# Designing a nanobody against SarZ

The target is the HTH-type transcriptional regulator SarZ.

Target sequence: MNNSILDGQLCFSLYSVSNALTRQYRPFLKEFDLTYPQFVVLLALYDQDNISLKELGEKTLFDSGTLTPLVQKLEAKEFLNRVSIAEDERVKKVILTDKARELKDQILDIPNQMRCSMRMSDEELATLKQLSKNLLQDL

Starting nanobody, numbered sequentially: QVQLQESGGGLVQAGGSLRLSCAASGSVSSDAYMGWYRQAPGKQREFVAISKGGNTNYAGSVKGRFTISRDNAKNTVYLQMNSLEPEDTAVYYCNVIQGDNPYWGQGTQVTVSA

This is the structural model for those sequences.
Amino acid sequence: MNNSILDGQLCFSLYSVSNALTRQYRPFLKEFDLTYPQFVVLLALYDQDNISLKELGEKTLFDSGTLTPLVQKLEAKEFLNRVSIAEDERVKKVILTDKARELKDQILDIPNQMRCSMRMSDEELATLKQLSKNLLQDL
Amino acid sequence: QVQLQESGGGLVQAGGSLRLSCAASGSVSSDAYMGWYRQAPGKQREFVAISKGGNTNYAGSVKGRFTISRDNAKNTVYLQMNSLEPEDTAVYYCNVIQGDNPYWGQGTQVTVSA
């Protein structure tokens, strides 16, 4: 049994799982020239397109300092456009491009491809997901 | 440096079966991802089946009809395709992912006639 200080820390366990999972996505995302955070932004937009940066931040749980560079990179890669609202130059809408819409099915299927790396049952993964959501609501 | 050679494609009538093979040259870990993707004319390439460390997963459209298997000693992955339908017509590509690097074969044509 490992009795290290790190092994006893819930925060280390969650951090390690997140990092390991993110690394597993890398080769699947490489074909699309995406990083994991960029993939998260796209997933949110595939769920609801044509939303403000504020709304996108709420959906992705990224702060503005993290989100703005991600959106800039995705725009440079032609996955989305930022469009100013005529009445308020401070409000920008984020809209998917045709490139992003054409790739939607392939990108949305990446988690299905990743499933085989996880030995846990569907029931265990569903429980883990629910417990993680509960914990996140307290933070 | 992994090179992939697919074989086993061809013409088959609906309801028939085919077995695709993909031999990998070079050293491939038994824990590497090995899988099959397909691309029909005018469509994007789509996931079919994947294997890693004894675990497998399938696209919903082929589950129950297709079976992926591996022979690690031969560095070969197989796709047994049963109950074929015209909608399965596509070029089938073998894929290996090792050390963050994806490797692709040149593809083999599968044509399912009504």

All structures and changes in binding here come from computation, not measurement.

## The CDR loops and the target's helices

Does the starting design, our first template, come out better, worse or level with Tyr33Ser and Lys52Thr? Far worse, by prediction. The binder's Tyr33, in CDR1, hydrogen-bonds to target Gln24 and packs against Phe28, Cys116 and Ser117, while its Lys52, in CDR2, rests on Ser117. The variant has no reliable pose, perhaps because the shorter side chains cannot cover this surface.

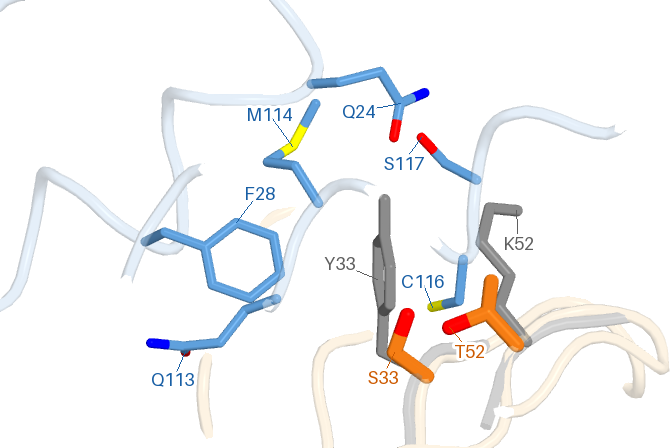
Tyr33Ser and Lys52Thr overlaid on the template's pose near Phe28 and Ser117, with old side chains gray, new ones orange and target residues blue. Only one of the repeated predictions is pictured each time, with dashes for its possible hydrogen bonds; the text goes by what most predictions agree on, which may be fewer bonds.

Should we expect Gly53Ile and Asn57Thr, both in CDR2, to boost binding? No, expect little change. Position 53 loses its backbone hydrogen bond to target Arg119. Thr57 trades asparagine's hydrogen bonds with target Asn112 for packing there and a bond to the Cys116 backbone. Gains and losses may cancel, and the template stays.

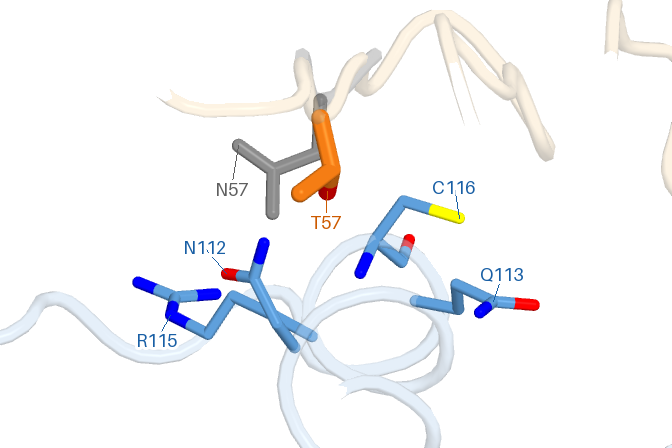
Asn57Thr beside target Asn112 and Cys116.

If we make Asn55Met and Asp100Arg, does binding suffer? Yes, severely in the prediction. The binder's Asn55 hydrogen-bonds to the backbone of target Cys116, and its Asp100, in CDR3, forms a salt bridge with Arg26. No dependable pose emerges. Placing arginine opposite arginine is a plausible cause, though the two substitutions are not separated.

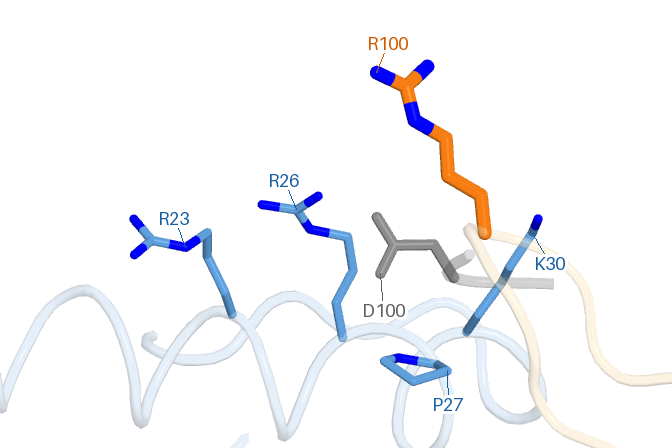
Asp100Arg overlaid on the template's pose near target Arg26.

Would Gly53Ala and Tyr58Arg compromise the nanobody's hold? Unlikely; the predicted hold stays about the same. Ala53 keeps the bond to target Arg119, which uses the binder's backbone. Tyr58, also in CDR2, only grazes target Asn112, and Arg58 finds no lasting partner. Little changes at the interface, and we keep the template.

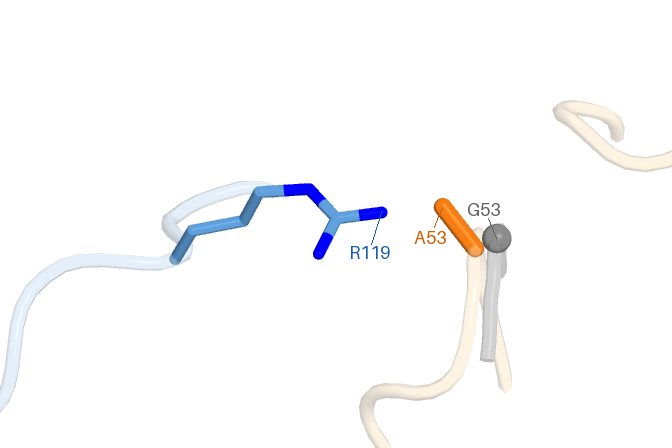
Gly53Ala beside target Arg119.

True or false: Tyr33Asp with Thr56Tyr favors binding? False; the pair is predicted to disfavor it strongly. Thr56, in CDR2, only brushes target Cys116, whereas Tyr33 lies against Phe28. The variant cannot be placed with confidence. A small, charged aspartate seems a poor substitute for a ring on that nonpolar patch, although the added bulk at 56 could also matter.

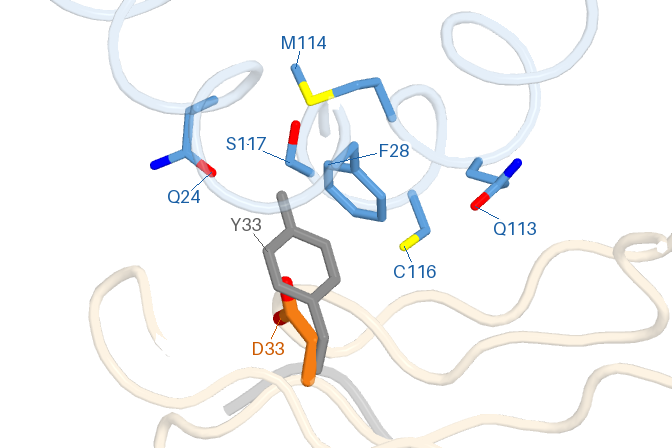
Tyr33Asp overlaid on the template's pose near target Gln24, Phe28 and Cys116.

## CDR2 and the stretch from Gln113 to Arg119

As we decide what to keep, should Gly54Asp with Asn55Met bind worse than the template? No, it should bind better, and it becomes the new template. Gly54 has no steady partner, but Asp54 forms a salt bridge with Arg119 in a target loop. Met55 gives up the hydrogen bond to Cys116 and packs against Cys116 and Arg119. Charge pairing with nonpolar packing alongside plausibly explains the gain. Since methionine is tolerated here, Asp100Arg looks the likelier culprit in the third round.

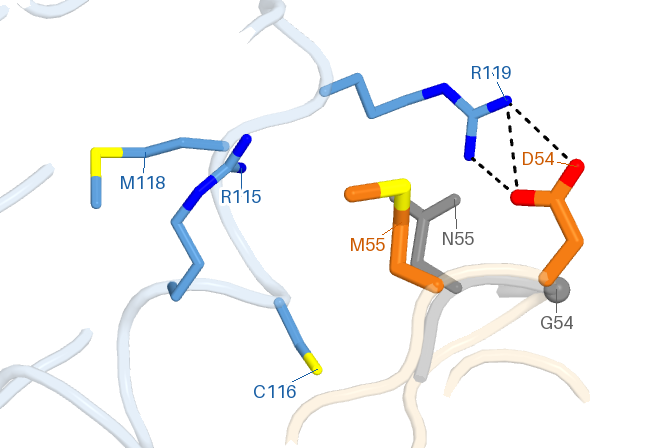
Gly54Asp and Asn55Met beside target Cys116 and Arg119.

Where do Ile50Asn and Met55Leu land: better, worse or tied? Better, by prediction, and both are carried forward. In CDR2, Ile50 packs against target Phe28 and Gln113, whereas Asn50 hydrogen-bonds to the Gln113 backbone. Leu55 keeps methionine's partners. Elsewhere, the binder's Pro102 and Trp104 settle against target Glu31, and Tyr33 loses its bond to Gln24. The new backbone bond may help, but neither substitution earns the credit alone.

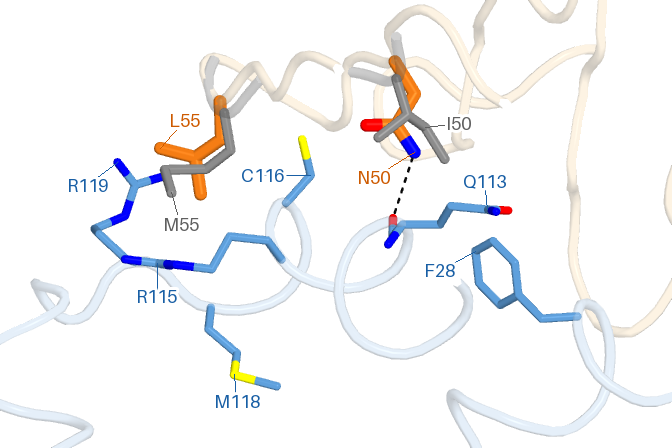
Ile50Asn and Met55Leu near target Gln113, Cys116 and Arg119.

## Around Phe28 and Glu31

Can we expect a boost from Tyr33Phe and Ile97Lys? Yes, a boost is predicted, and this variant becomes the template. Tyr33 now packs only against target Phe28, while Phe33 also reaches Met114, Cys116 and Ser117. With the Gln24 bond already gone, shedding the hydroxyl may let the ring sit more snugly. Lys97, in CDR3, covers target Pro27 and Phe28 as isoleucine does, presumably with its hydrocarbon stem. Their separate contributions are unknown.

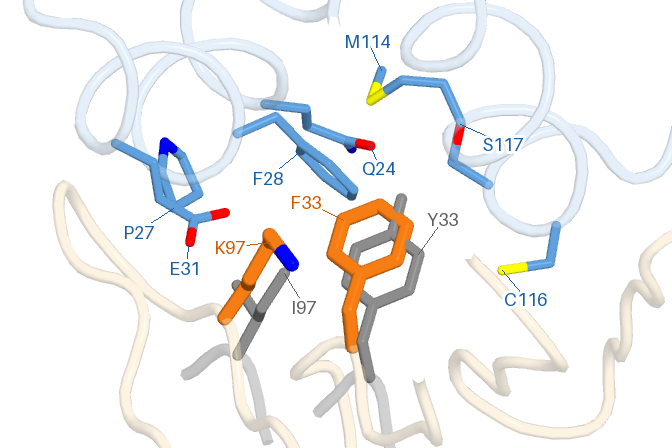
Tyr33Phe and Ile97Lys near target Pro27, Phe28 and Met114.

Does binding suffer if we introduce Lys97Tyr and Asp100Trp? Yes, a steep decline is predicted. Bulky rings replace the lysine lying on target Pro27 and Phe28 and the aspartate paired with Arg26. Without a trustworthy pose, crowding and the missing charge pair remain only possible explanations.

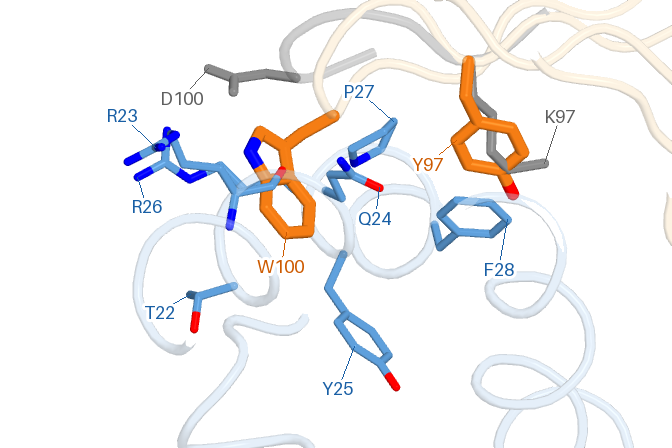
Lys97Tyr and Asp100Trp overlaid on the template's pose near target Arg26, Pro27 and Phe28.

Are Phe33His and Pro102Met likely to loosen the hold? Yes, the modelled hold weakens. His33 stays on target Phe28 and hydrogen-bonds to Ser117, but leaves Met114 and Cys116. In CDR3, Met102 keeps proline's contacts with target Lys30 and Glu31 but loses Pro27, and the binder's Trp104 loses a hydrogen bond to Glu31. The new polar contact apparently cannot repay these losses.

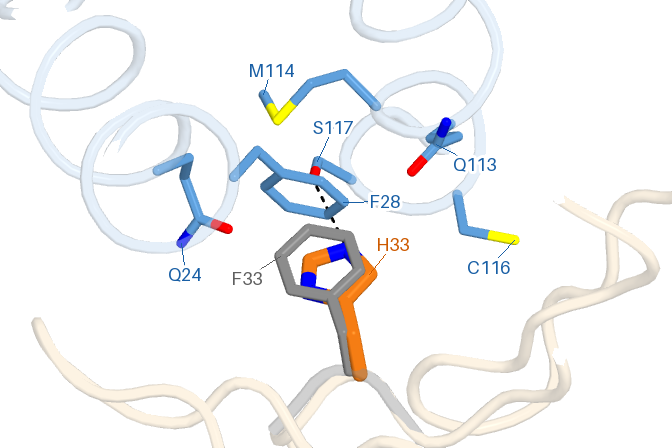
Phe33His near target Phe28, Met114 and Ser117.

Is it true that Asp54Thr and Pro102Glu favor binding? No, they disfavor it heavily in the prediction. Thr54 reduces the salt bridge with target Arg119 to a hydrogen bond. Where proline packs, the binder's new Glu102 brings negative charge close to target Glu31, and its Asn101 and Trp104 lose their bonds to Lys30 and Glu31. Weaker attraction and added repulsion probably combine.

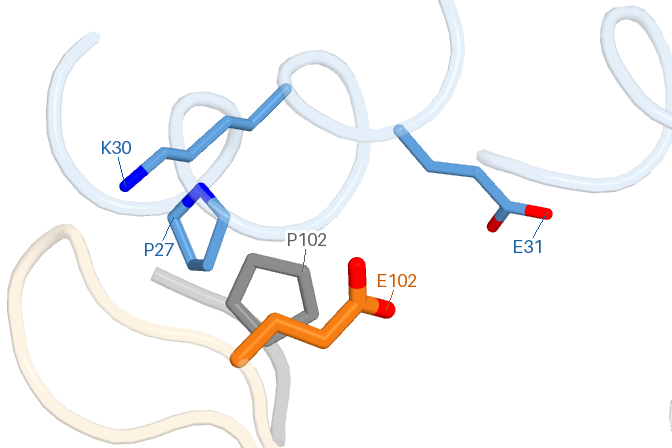
Pro102Glu beside target Pro27, Lys30 and Glu31.

Should a variant with Asn101Leu and Pro102Lys bind worse than the template? Yes, it is expected to bind far worse. Leucine cannot reproduce the side-chain hydrogen bonding of Asn101, whose partner is target Lys30. Lysine at 102 might suit target Glu31, but it also neighbors Lys30 and lacks proline's rigidity. No convincing pose is available to test these ideas.

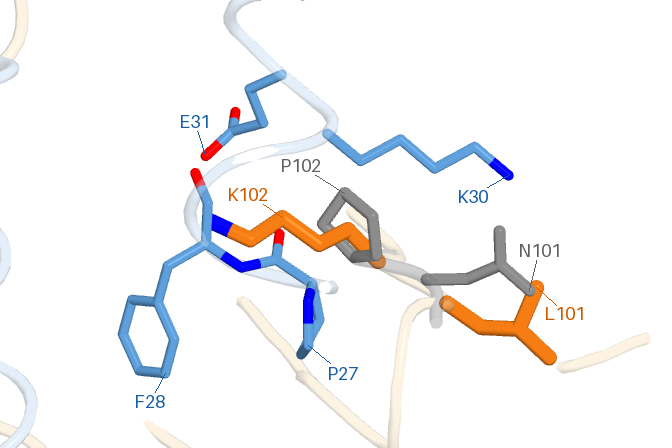
Asn101Leu and Pro102Lys overlaid on the template's pose near target Lys30 and Glu31.

## The contacts with Arg26, Asn112 and Arg119

Is the pairing of Leu55Ala and Asp100Phe better, worse or a tie? Far worse, as computed. Alanine has little of leucine's reach toward target Cys116 and Arg119, and phenylalanine cannot form a salt bridge with Arg26. Either loss could explain why no reliable pose appears.

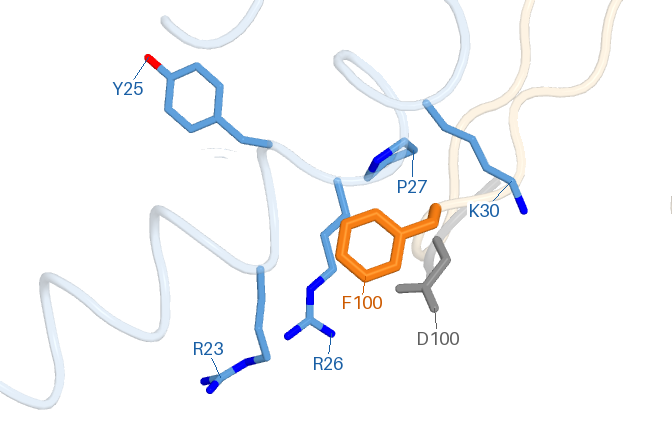
Asp100Phe overlaid on the template's pose near target Arg26 and Pro27.

Should Ser51Ile and Asn57Leu strengthen binding? No, expect a sharp drop. Ser51, in CDR2, just skims target Cys116, and Ile51 holds no steady contact. Asn57 bonds to the backbone of target Asn112 and packs against Arg115, whereas Leu57 hardly meets Asn112. Given the earlier tie with threonine, position 57 may need a small hydrogen-bonding side chain, though Ile51 could also disturb the loop.

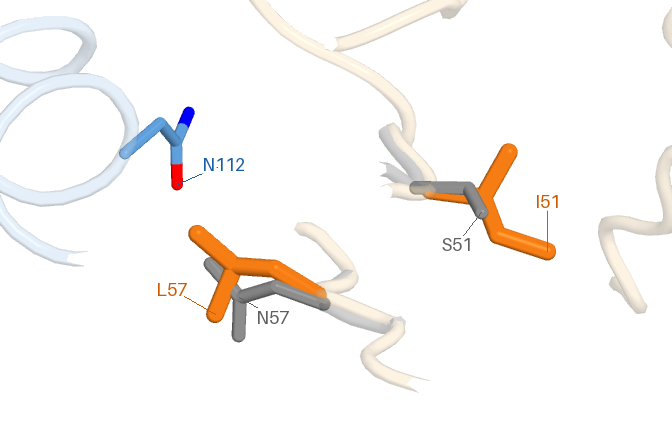
Ser51Ile and Asn57Leu near target Asn112, with the template overlaid on the variant's pose.

With Asn57Arg and Asn101Ser, would binding suffer? Yes, the predicted loss is large. The two asparagines hydrogen-bond to target Asn112 and Lys30, respectively. Arginine would add length and positive charge near target Arg115, and serine may be too short to reach Lys30. This is inference, since the variant's placement is uncertain.

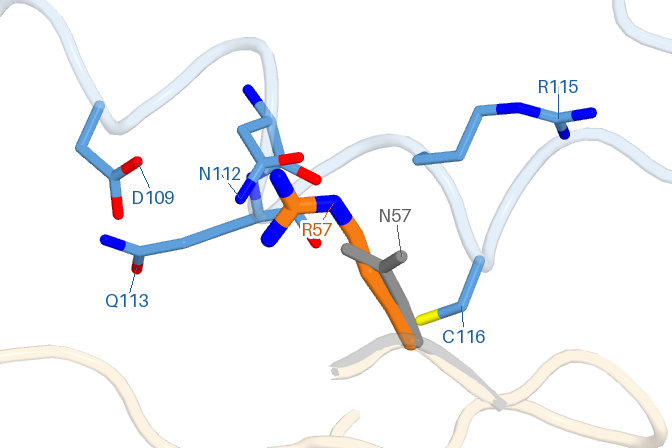
Asn57Arg overlaid on the template's pose near target Asn112 and Arg115.

Do Ser51Pro and Asp100Ser put the hold at risk? Yes, it is predicted to weaken greatly. Ser51 offers little direct contact, but proline could distort CDR2. Serine at 100 removes the charge facing target Arg26, and again no credible pose results. Because even this small replacement accompanies a decline, bulk alone seems an unlikely explanation for the results at 100.

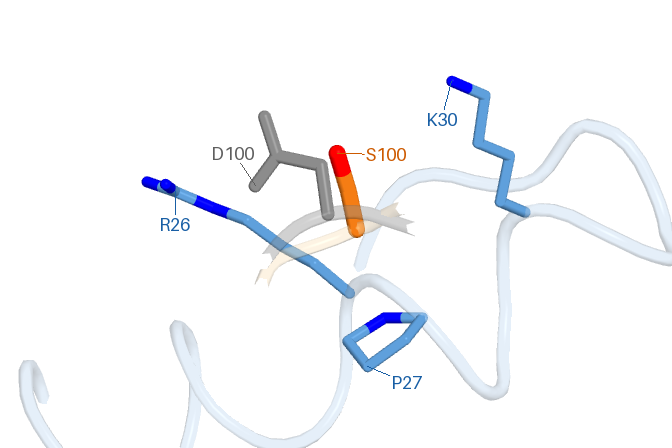
Asp100Ser overlaid on the template's pose near target Arg26.

True or false: Asp54Met with Pro102Trp improves on the template? False; predicted binding is far poorer. Methionine cannot keep the salt bridge to target Arg119, and tryptophan puts a large ring where compact proline fits against Pro27, Lys30 and Glu31. Lost attraction and crowding are both plausible, but there is no firm pose to distinguish them.

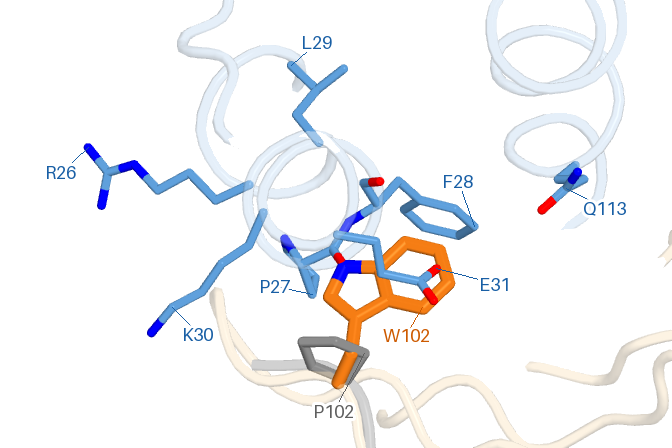
Pro102Trp overlaid on the template's pose near target Pro27, Lys30 and Glu31.

## What SarZ wants from a binder

The best design is the template from the eighth round, carrying Tyr33Phe, Ile50Asn, Gly54Asp, Asn55Leu and Ile97Lys. It is predicted to bind far better than the start, with a confidently modelled interface.

Final sequence: QVQLQESGGGLVQAGGSLRLSCAASGSVSSDAFMGWYRQAPGKQREFVANSKGDLTNYAGSVKGRFTISRDNAKNTVYLQMNSLEPEDTAVYYCNVKQGDNPYWGQGTQVTVSA

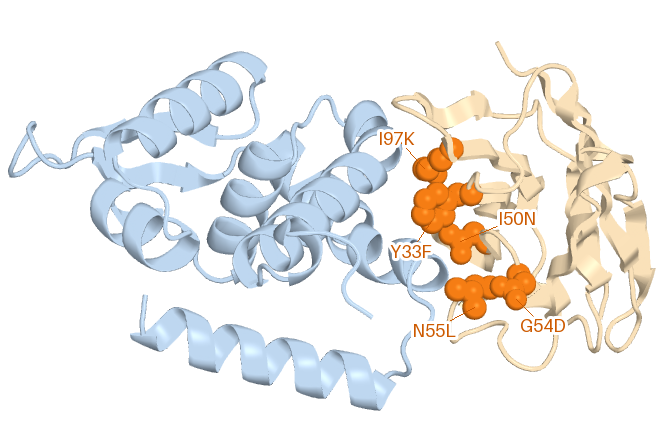
The final complex, with the target pale blue, the binder pale orange and side chains that differ from the start as orange spheres.

The predictions favor a nonpolar ring at binder position 33, against target Phe28, Met114 and Cys116, and aspartates at 54 and 100, opposite Arg119 and Arg26. They also favor leucine at 55 over Cys116 and Arg119, lysine at 97 over Pro27 and Phe28, and compact proline at 102 beside Glu31. Asparagines at 50, 57 and 101 supply hydrogen bonds to target Gln113, Asn112 and Lys30.

The binder's framework contributes too, though it is never varied: Tyr37 and Phe47 meet target Gln113, Gln44 meets Glu102 and Gln106, and Arg45 and Trp104 engage Glu31. Binder positions 53 and 58 appear more tolerant.

Since every round pairs two substitutions, each preference is an inference. Taken together, the predictions argue against small or polar replacements for the ring at 33, removing either aspartate, putting large side chains at 57, and replacing Pro102, especially with a negative charge beside target Glu31.